Substitutions in a nanobody directed at a Tolumonas PqqD family protein

The nanobody covers a surface of the Tolumonas PqqD family protein where an exposed beta strand lies beside two helices. The strand offers backbone groups for hydrogen bonding, and hydrophobic side chains from the strand and helices form an adjoining patch with a polar rim. All structures and effects on binding described here come from computation, and none has been measured.

Target sequence: MFLVRNPDVPSTEMKGEHVVMDLVSGKYFSLQGTAGVIWQLLSSPHTEAELVTKLAQQYQLDEANCYHDTHPFLEQLLAKGLIVQRD

Starting nanobody sequence: EVQLQASGGGLVQAGGSLRLSCAASGRTSSINVVAWFRQAPGKEREFVTAIESSLGFISYTDSVKGRFTISRDNAKNTVYLEMNSLKPEDTAVYYCATPKKPPDPFAFSPEDYAYWGQGTQVTVSS

The two are predicted to dock like this:
């Protein structure tokens, strides 16, 4: 099961900061740090396990702690329609 | 228990700038999300911006796009709201707040927030 950006949600990027427009909620978001890296990775499809492995390697973190920190955020991105599931 | 203190409001001409501060005290290690709301006379309290600090997720209401910037200084347990290009429609009492439960960076309603600072008045003259 793969996660990827919702193609109907526009975003722009500069130096690891992503500005994302959510037309449904009438909000815009600045994704920086770890959130920015997640958004960048999801420009192509990834499983959650692939995301966690890449994040843990980049930040030299334990994978279990990395999962604990990122899973709720991914669930919220899905619930708000900013990212979508494939397959 | 968490206590929040908002400050930095004032009177400014249209096009001007202000920097608001939200200082947190008490059990501050559990604060991952801080939001700013504002309330204009005769209107409901509305969401302005929030910062989720662990992952670096920031949200803004559309009307402040490109004009307001939220940030956090972890060493001081203080969240800042830098307001530029101020307009008369930004005139309001500004409040900072934290959520009741595990932080939800998509909490845009006042009822999602448990702890509120005293408001600080921002007045933008034309």
């Amino acid at each position: 099961m793969f996660l990827v950006r919702n193609p109907d949600v526009p975003s722009t990027e500069m130096k690891g900061e992503h500005v994302v427009m959510d037309l449904v909620s009438g909000k815009y978001f600045s994704l920086q740090g770890t959130a920015g890296v997640i958004w960048q990775l999801l420009s192509s499809p990834h499983t959650e396990a692939e995301l966690v492995t890449k994040l843990a390697q980049q930040y030299q973190l334990d994978e279990a702690n990395c999962y604990h920190d990122t899973h709720p955020f991914l669930e919220q991105l899905l619930a708000k329609g900013l990212i979508v599931q494939r397959d | 228990e968490v206590q929040l203190q908002a400050s930095g409001g004032g009177l400014v001409q249209a096009g001007g700038s202000l920097r608001l501060s939200c200082a947190a005290s008490g059990r501050t290690s559990s604060i991952n999300v801080v939001a700013w709301f504002r309330q204009a006379p005769g209107k409901e309290r509305e969401f302005v911006t929030a910062i989720e600090s662990s992952l670096g997720f920031i949200s803004y209401t559309d009307s402040v796009k490109g004009r307001f910037t939220i940030s956090r200084d972890n060493a001081k347990n203080t969240v800042y709201l830098e307001m530029n290009s101020l307009k008369p429609e930004d005139t309001a009492v500004y409040y900072c707040a934290t959520p009741k439960k595990p932080p939800d960076p998509f909490a845009f309603s006042p009822e999602d927030y448990a702890y509120w600072g005293q408001g600080t008045q921002v007045t933008v003259s034309s």

Residues are numbered sequentially along each chain, without an antibody numbering scheme. In the starting model, CDR2 and the framework after it run along the target strand, with backbone hydrogen bonds from binder Gly56, Ile58, Tyr60 and Asp62 to target Gln32, Ser30, Tyr28 and Gly26, respectively. Binder Phe57 in CDR2 and Phe106 and Phe108 in CDR3 gather around target Phe29. Each variant is made from, and compared with, the best design so far, called the template.

The substitution I58M, in CDR2, is predicted to stabilize the complex. Isoleucine contributes only its backbone hydrogen bond to target Ser30, whereas methionine keeps that bond and also lies against Ser30 and Gln32. A longer, unbranched side chain probably reaches across the strand more easily. Met58 is carried forward.

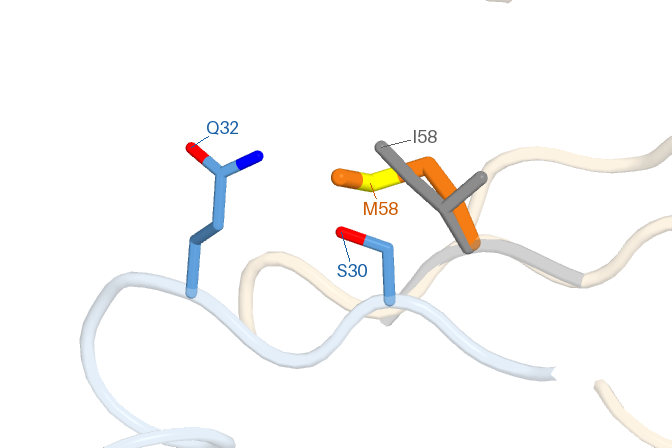
I58M beside target Ser30 and Gln32, with the old side chain in gray, the new one in orange and target residues in blue. Dashes in these pictures mark polar contacts in a single prediction; the discussion ignores those that don't recur across predictions.

Together, F57D and S59L in CDR2 are predicted to destabilize the complex greatly. In the template, binder Phe57 sits against target Phe29, Leu31 and Phe73, and binder Ser59 touches Phe29. The variant cannot be placed reliably, so its contacts are unknown. Putting a charge into a hydrophobic patch is a plausible cause, but the two effects are not separated.

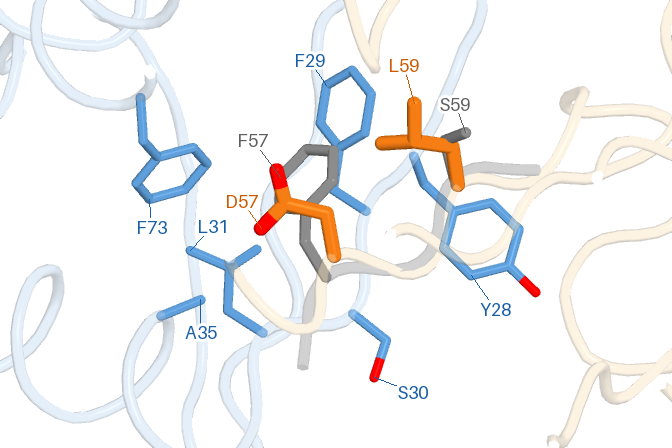
F57D and S59L, laid onto the template pose, near target Phe29, Leu31 and Phe73.

For F108G, in CDR3, the prediction is a large destabilization. The original ring rests on target Lys27 and Phe29, and with glycine no dependable binding arrangement emerges. Removing the side chain presumably leaves this part of the patch uncovered.

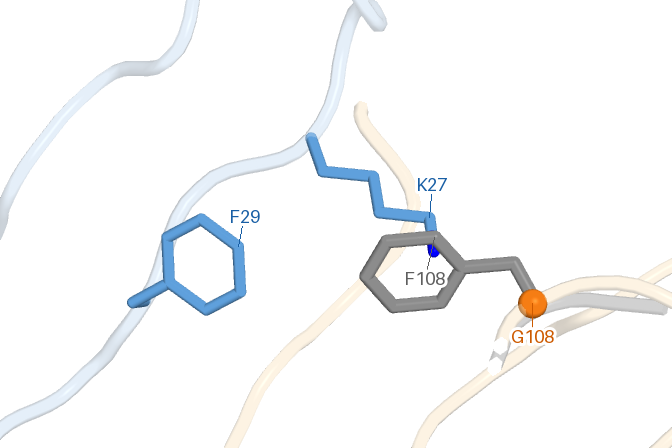
F108G with target Lys27 and Phe29.

A variant combining M58Y in CDR2 with F106L in CDR3 is predicted to be much less stable in complex. Tyr58 keeps the contacts that methionine makes with target Ser30 and Gln32. Leu106 still meets target Phe29, Gln76 and Lys80, but lacks phenylalanine's contact with Leu82. The shorter reach of leucine may matter, although a cost from tyrosine cannot be excluded.

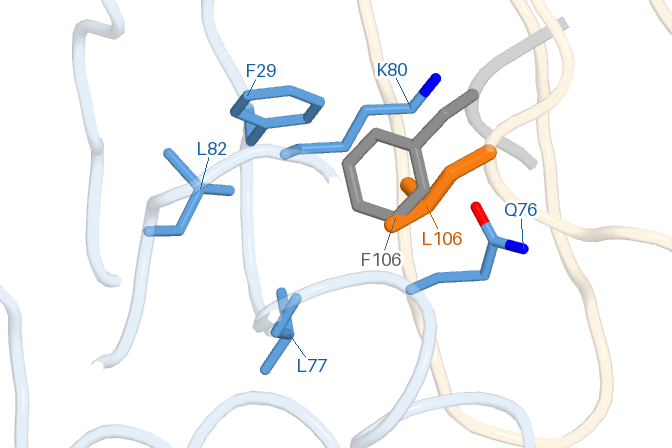
F106L among target Phe29, Gln76, Leu77, Lys80 and Leu82.

S59M, in CDR2, strongly destabilizes the modelled complex. Serine touches target Phe29, and methionine adds Lys27. Around it, binder Phe57 trades target Phe29 for Ala35, binder Phe106 trades Leu82 for Phe73, and binder Met58 loses Gln32. The larger side chain appears to disturb its neighbours, which suggests that there is little spare room here.

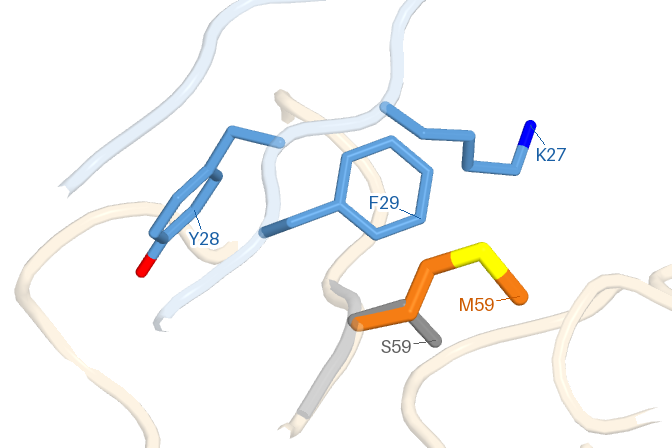
S59M beside target Lys27, Tyr28 and Phe29.

The CDR2 pair L55M and G56D is predicted to stabilize the complex. Met55 retains leucine's packing against target Thr34 and Phe73 and its backbone hydrogen bond to Ala35, gives up the backbone bond to Thr34, and reaches Asp69. Asp56 keeps glycine's backbone bond to target Gln32 and now also rests against that residue, while binder Phe57 gains target Ala35. The added packing may explain the gain, though neither substitution can be credited alone. Both join Met58 in the template.

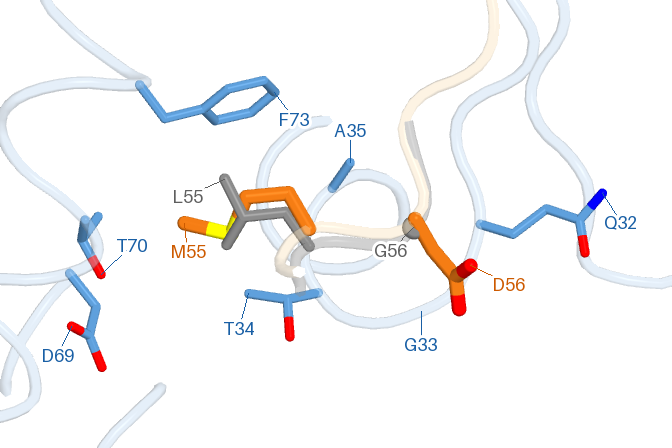
L55M and G56D with target Gln32, Thr34, Ala35, Asp69 and Phe73.

With F108V in CDR3, predicted stability falls sharply. The template's ring covers target Lys27 and Phe29, whereas the valine variant has no trustworthy placement. Since valine and glycine both fare badly, the position seems to need the size or flat face of phenylalanine, beyond simple hydrophobicity.

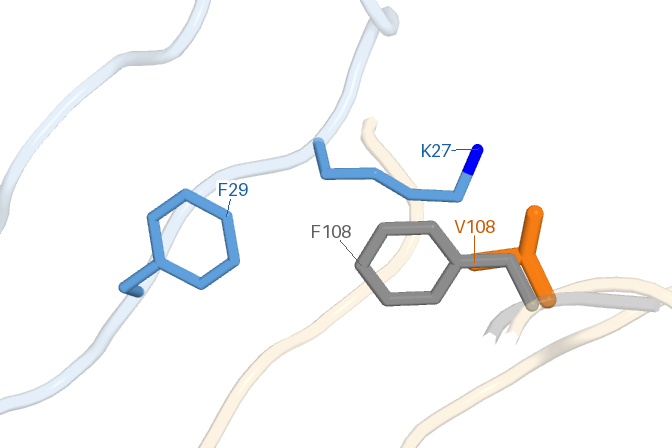
F108V, laid onto the template pose, near target Lys27 and Phe29.

Combining N32K in CDR1 with M58I in CDR2 is predicted to destabilize the complex substantially. Neither asparagine nor lysine at binder position 32 makes a lasting contact with the target. Restoring isoleucine at 58 preserves the backbone bond but removes the packing against target Ser30 and Gln32. That loss agrees with the earlier benefit of methionine, although an indirect effect of the lysine remains possible.

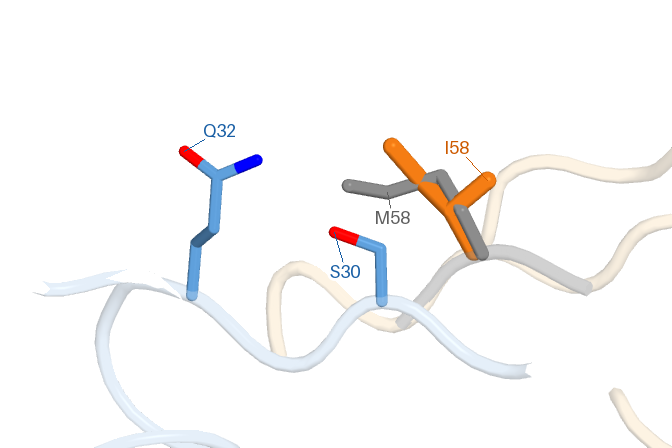
M58I beside target Ser30 and Gln32.

P103A, in CDR3, leaves predicted stability about the same. Proline only grazes target Gln76, and alanine forms a hydrogen bond to it through its backbone. A bond at the rim competes with water and may therefore add little. The template keeps Pro103.

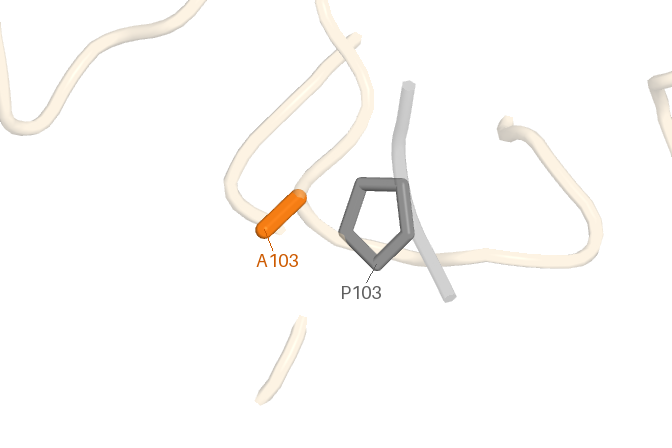
P103A, with no target residue close enough to be drawn.

A large destabilization is predicted for P105A, also in CDR3. Proline sits against target Gln76, whereas alanine makes only glancing contact with Gln76 and Lys80, and binder Phe57 loses target Ala35. Because proline restricts the backbone, it may also hold the loop in a shape that presents the neighbouring Phe106 to the target.

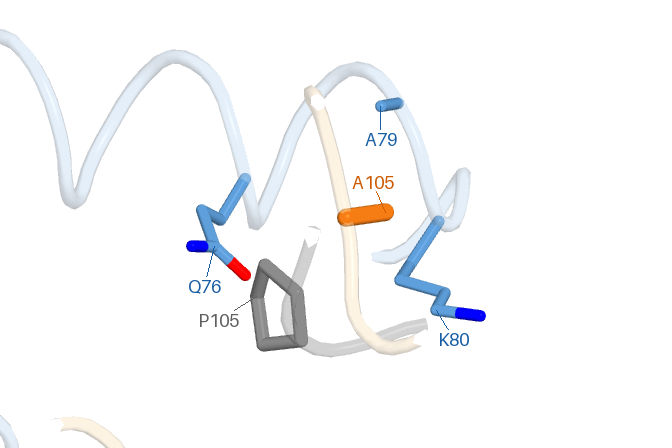
P105A, with the old binder laid onto the new pose, near target Gln76, Ala79 and Lys80.

The CDR2 substitution D56Y is predicted to destabilize the complex severely. Tyrosine still touches target Gln32, but the backbone hydrogen bond that aspartate makes there disappears, as does the contact between binder Phe57 and target Ala35. The bulky ring probably shifts this part of CDR2 out of alignment with the target backbone.

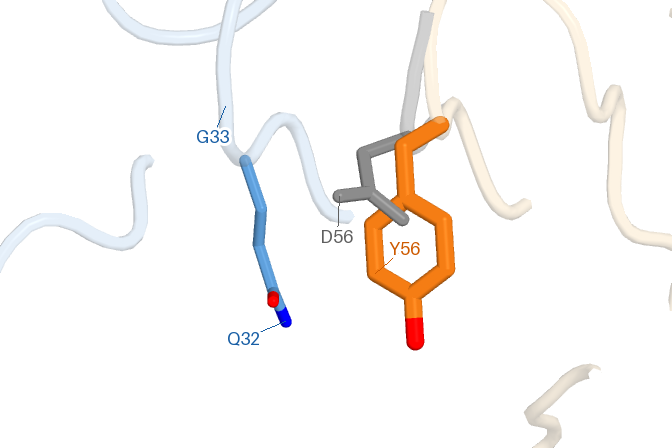
D56Y beside target Gln32 and Gly33.

M55W, in CDR2, makes the modelled complex far less stable. Tryptophan keeps methionine's contacts with target Thr34, Asp69 and Phe73 and the backbone bond to Ala35, and it adds Ile38 and Thr70. Binder Phe57, however, loses Ala35. The contacts alone do not explain so large a penalty, but the rigid ring may crowd the space between the helices. Touching more residues need not mean a better fit.

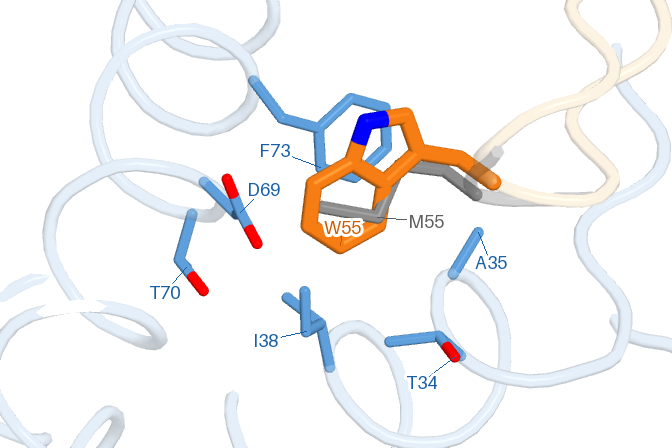
M55W among target Thr34, Ala35, Ile38, Asp69, Thr70 and Phe73.

The variant carrying S54Y in CDR2 and F106S in CDR3 is predicted to destabilize the complex. Ser54 merely brushes target Thr34, and tyrosine finds no consistent partner. Ser106 gives up all of phenylalanine's contacts, with target Phe29, Gln76, Lys80 and Leu82. Binder Phe57 exchanges target Ala35 for Leu77 and Lys80, and binder Met55 touches Ala35 instead of hydrogen bonding to it. The missing CDR3 ring is the likelier cause, but its effect is not isolated.

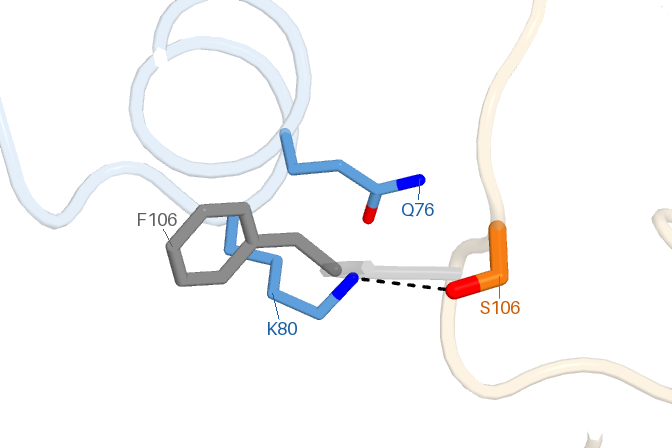
F106S, with the old binder laid onto the new pose, near target Gln76 and Lys80.

For P103M in CDR3, essentially no change in stability is predicted. Methionine, like proline, has only marginal contact with target Gln76. Together with the alanine result, this suggests a tolerant position at the edge of the interface. Pro103 stays in the template.

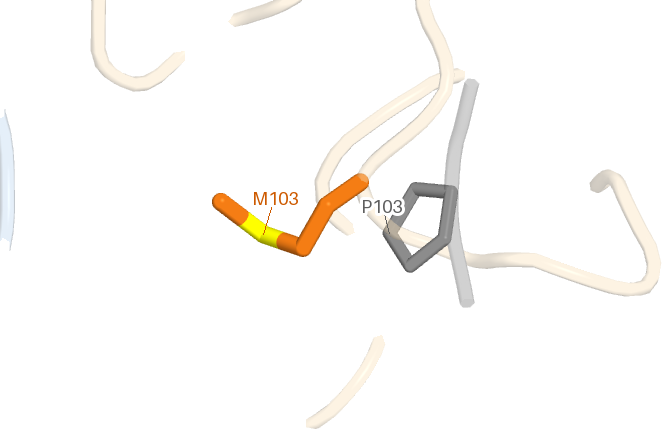
P103M, with no target residue near enough to appear.

M58T, in CDR2, is predicted to destabilize the complex greatly. Threonine maintains the backbone bond to target Ser30 but lacks methionine's packing against Ser30 and Gln32. Binder Phe57 also loses target Phe29, while binder Phe106 gains a contact with Phe73 and a backbone hydrogen bond to Lys80. Like isoleucine, threonine branches close to the backbone and appears too short to cover the strand.

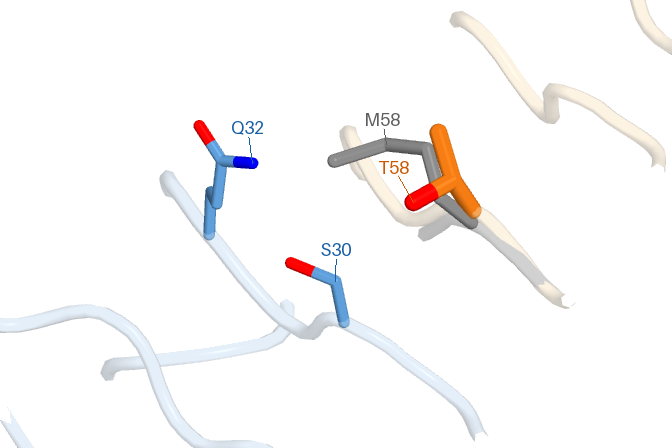
M58T beside target Ser30 and Gln32.

Introducing D56I into CDR2 brings a large predicted loss of stability. Aspartate lies against target Gln32 and shares a backbone bond with it, but the isoleucine variant gives no reliable model of the complex. As with tyrosine, a bulky side chain may be incompatible with a loop shape that glycine and aspartate adopt readily.

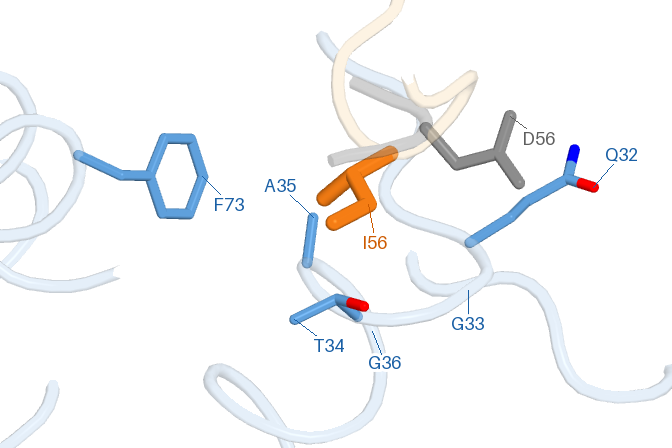
D56I, laid onto the template pose, near target Gln32, Gly33, Thr34, Ala35 and Phe73.

E52L, in CDR2, is predicted to stabilize the complex. Glutamate has no persistent contact with the target, whereas leucine settles against target Phe73, a ring that binder Met55 and Phe57 already touch. Exchanging a charged group for a nonpolar one probably extends this hydrophobic cluster. Leu52 is carried forward.

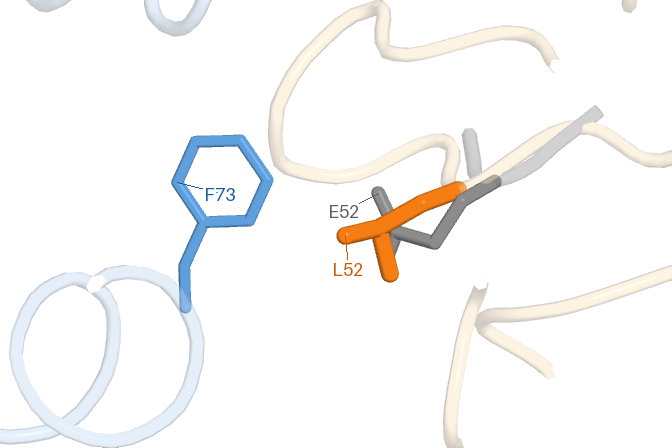
E52L beside target Phe73.

On the template containing Leu52, M58T is predicted to destabilize the complex, though by less than it does on the earlier template. Again the backbone bond to target Ser30 survives and the packing against Ser30 and Gln32 is lost. No other contacts change, which supports a direct contribution from the methionine side chain.

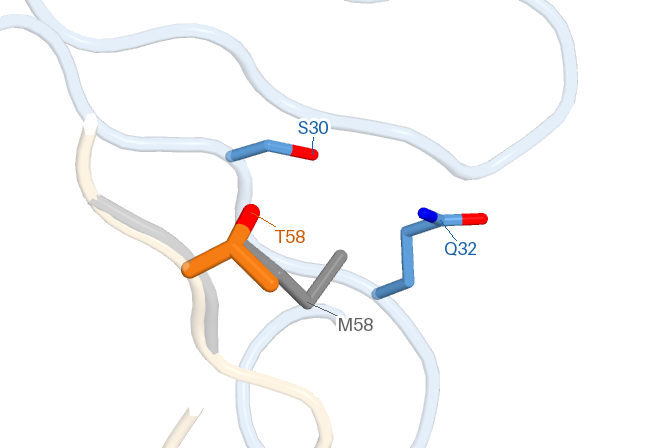
M58T with target Ser30 and Gln32.

The CDR2 substitution M55I lowers the predicted stability of the complex. Isoleucine keeps target Thr34 and Phe73 and the backbone bond to Ala35, and it adds packing against Ala35, but it no longer reaches Asp69. Elsewhere, binder Asp104 gains a hydrogen bond to target Gln76, while binder Pro103 loses the backbone bond it makes to Gln76 in this template. Binder Phe57 and Phe106 lose target Ala35 and Leu77, respectively. The branched side chain may fit between the helices less well than flexible methionine.

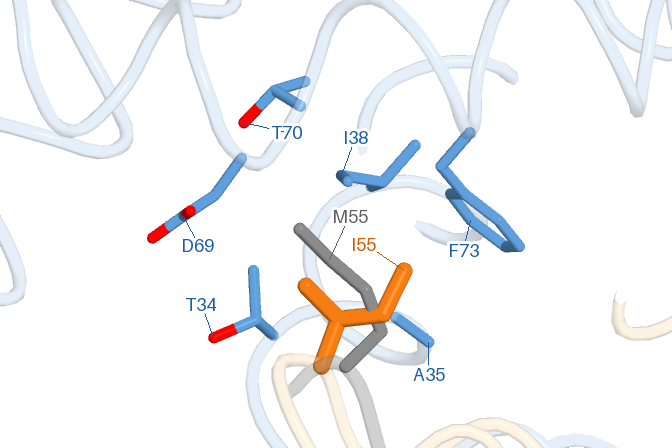
M55I among target Thr34, Ala35, Ile38, Asp69, Thr70 and Phe73.

The best design overall carries E52L, L55M, G56D and I58M, all in CDR2. It is predicted to form a much more stable complex than the starting nanobody, and its interface is modelled with confidence.

Final nanobody sequence: EVQLQASGGGLVQAGGSLRLSCAASGRTSSINVVAWFRQAPGKEREFVTAILSSMDFMSYTDSVKGRFTISRDNAKNTVYLEMNSLKPEDTAVYYCATPKKPPDPFAFSPEDYAYWGQGTQVTVSS

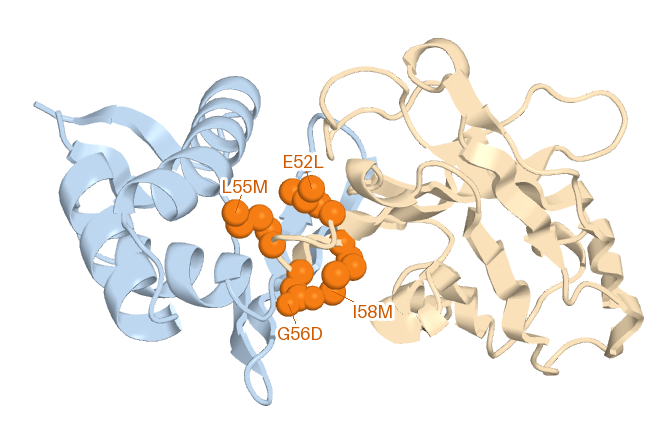
The whole final complex, with the target in pale blue, the binder in pale orange and side chains that differ from the start as orange spheres.

Against this target, the predictions favor a binder that pairs its backbone with the exposed strand and covers the adjoining hydrophobic patch. Binder positions 55, 56, 58, 60 and 62 supply backbone hydrogen bonds to target Ala35, Gln32, Ser30, Tyr28 and Gly26. Phenylalanines at binder positions 57, 106 and 108 surround target Phe29, with the clearest evidence at 108, since the other two are changed only in paired substitutions. Leucine is favored at 52 beside target Phe73, flexible methionine at 55 and 58, and proline at 105 against target Gln76. Compact residues suit 56 and 59, here aspartate and serine, while 103 tolerates both alanine and methionine.

The predictions argue against shrinking the CDR3 phenylalanines or replacing Pro105 with alanine, and probably against a charge at 57. They also disfavor bulky side chains at 56 or 59, tryptophan at 55, and beta-branched residues at 55 or 58. Added contacts appear most useful when they leave the strand pairing and the aromatic cluster in place.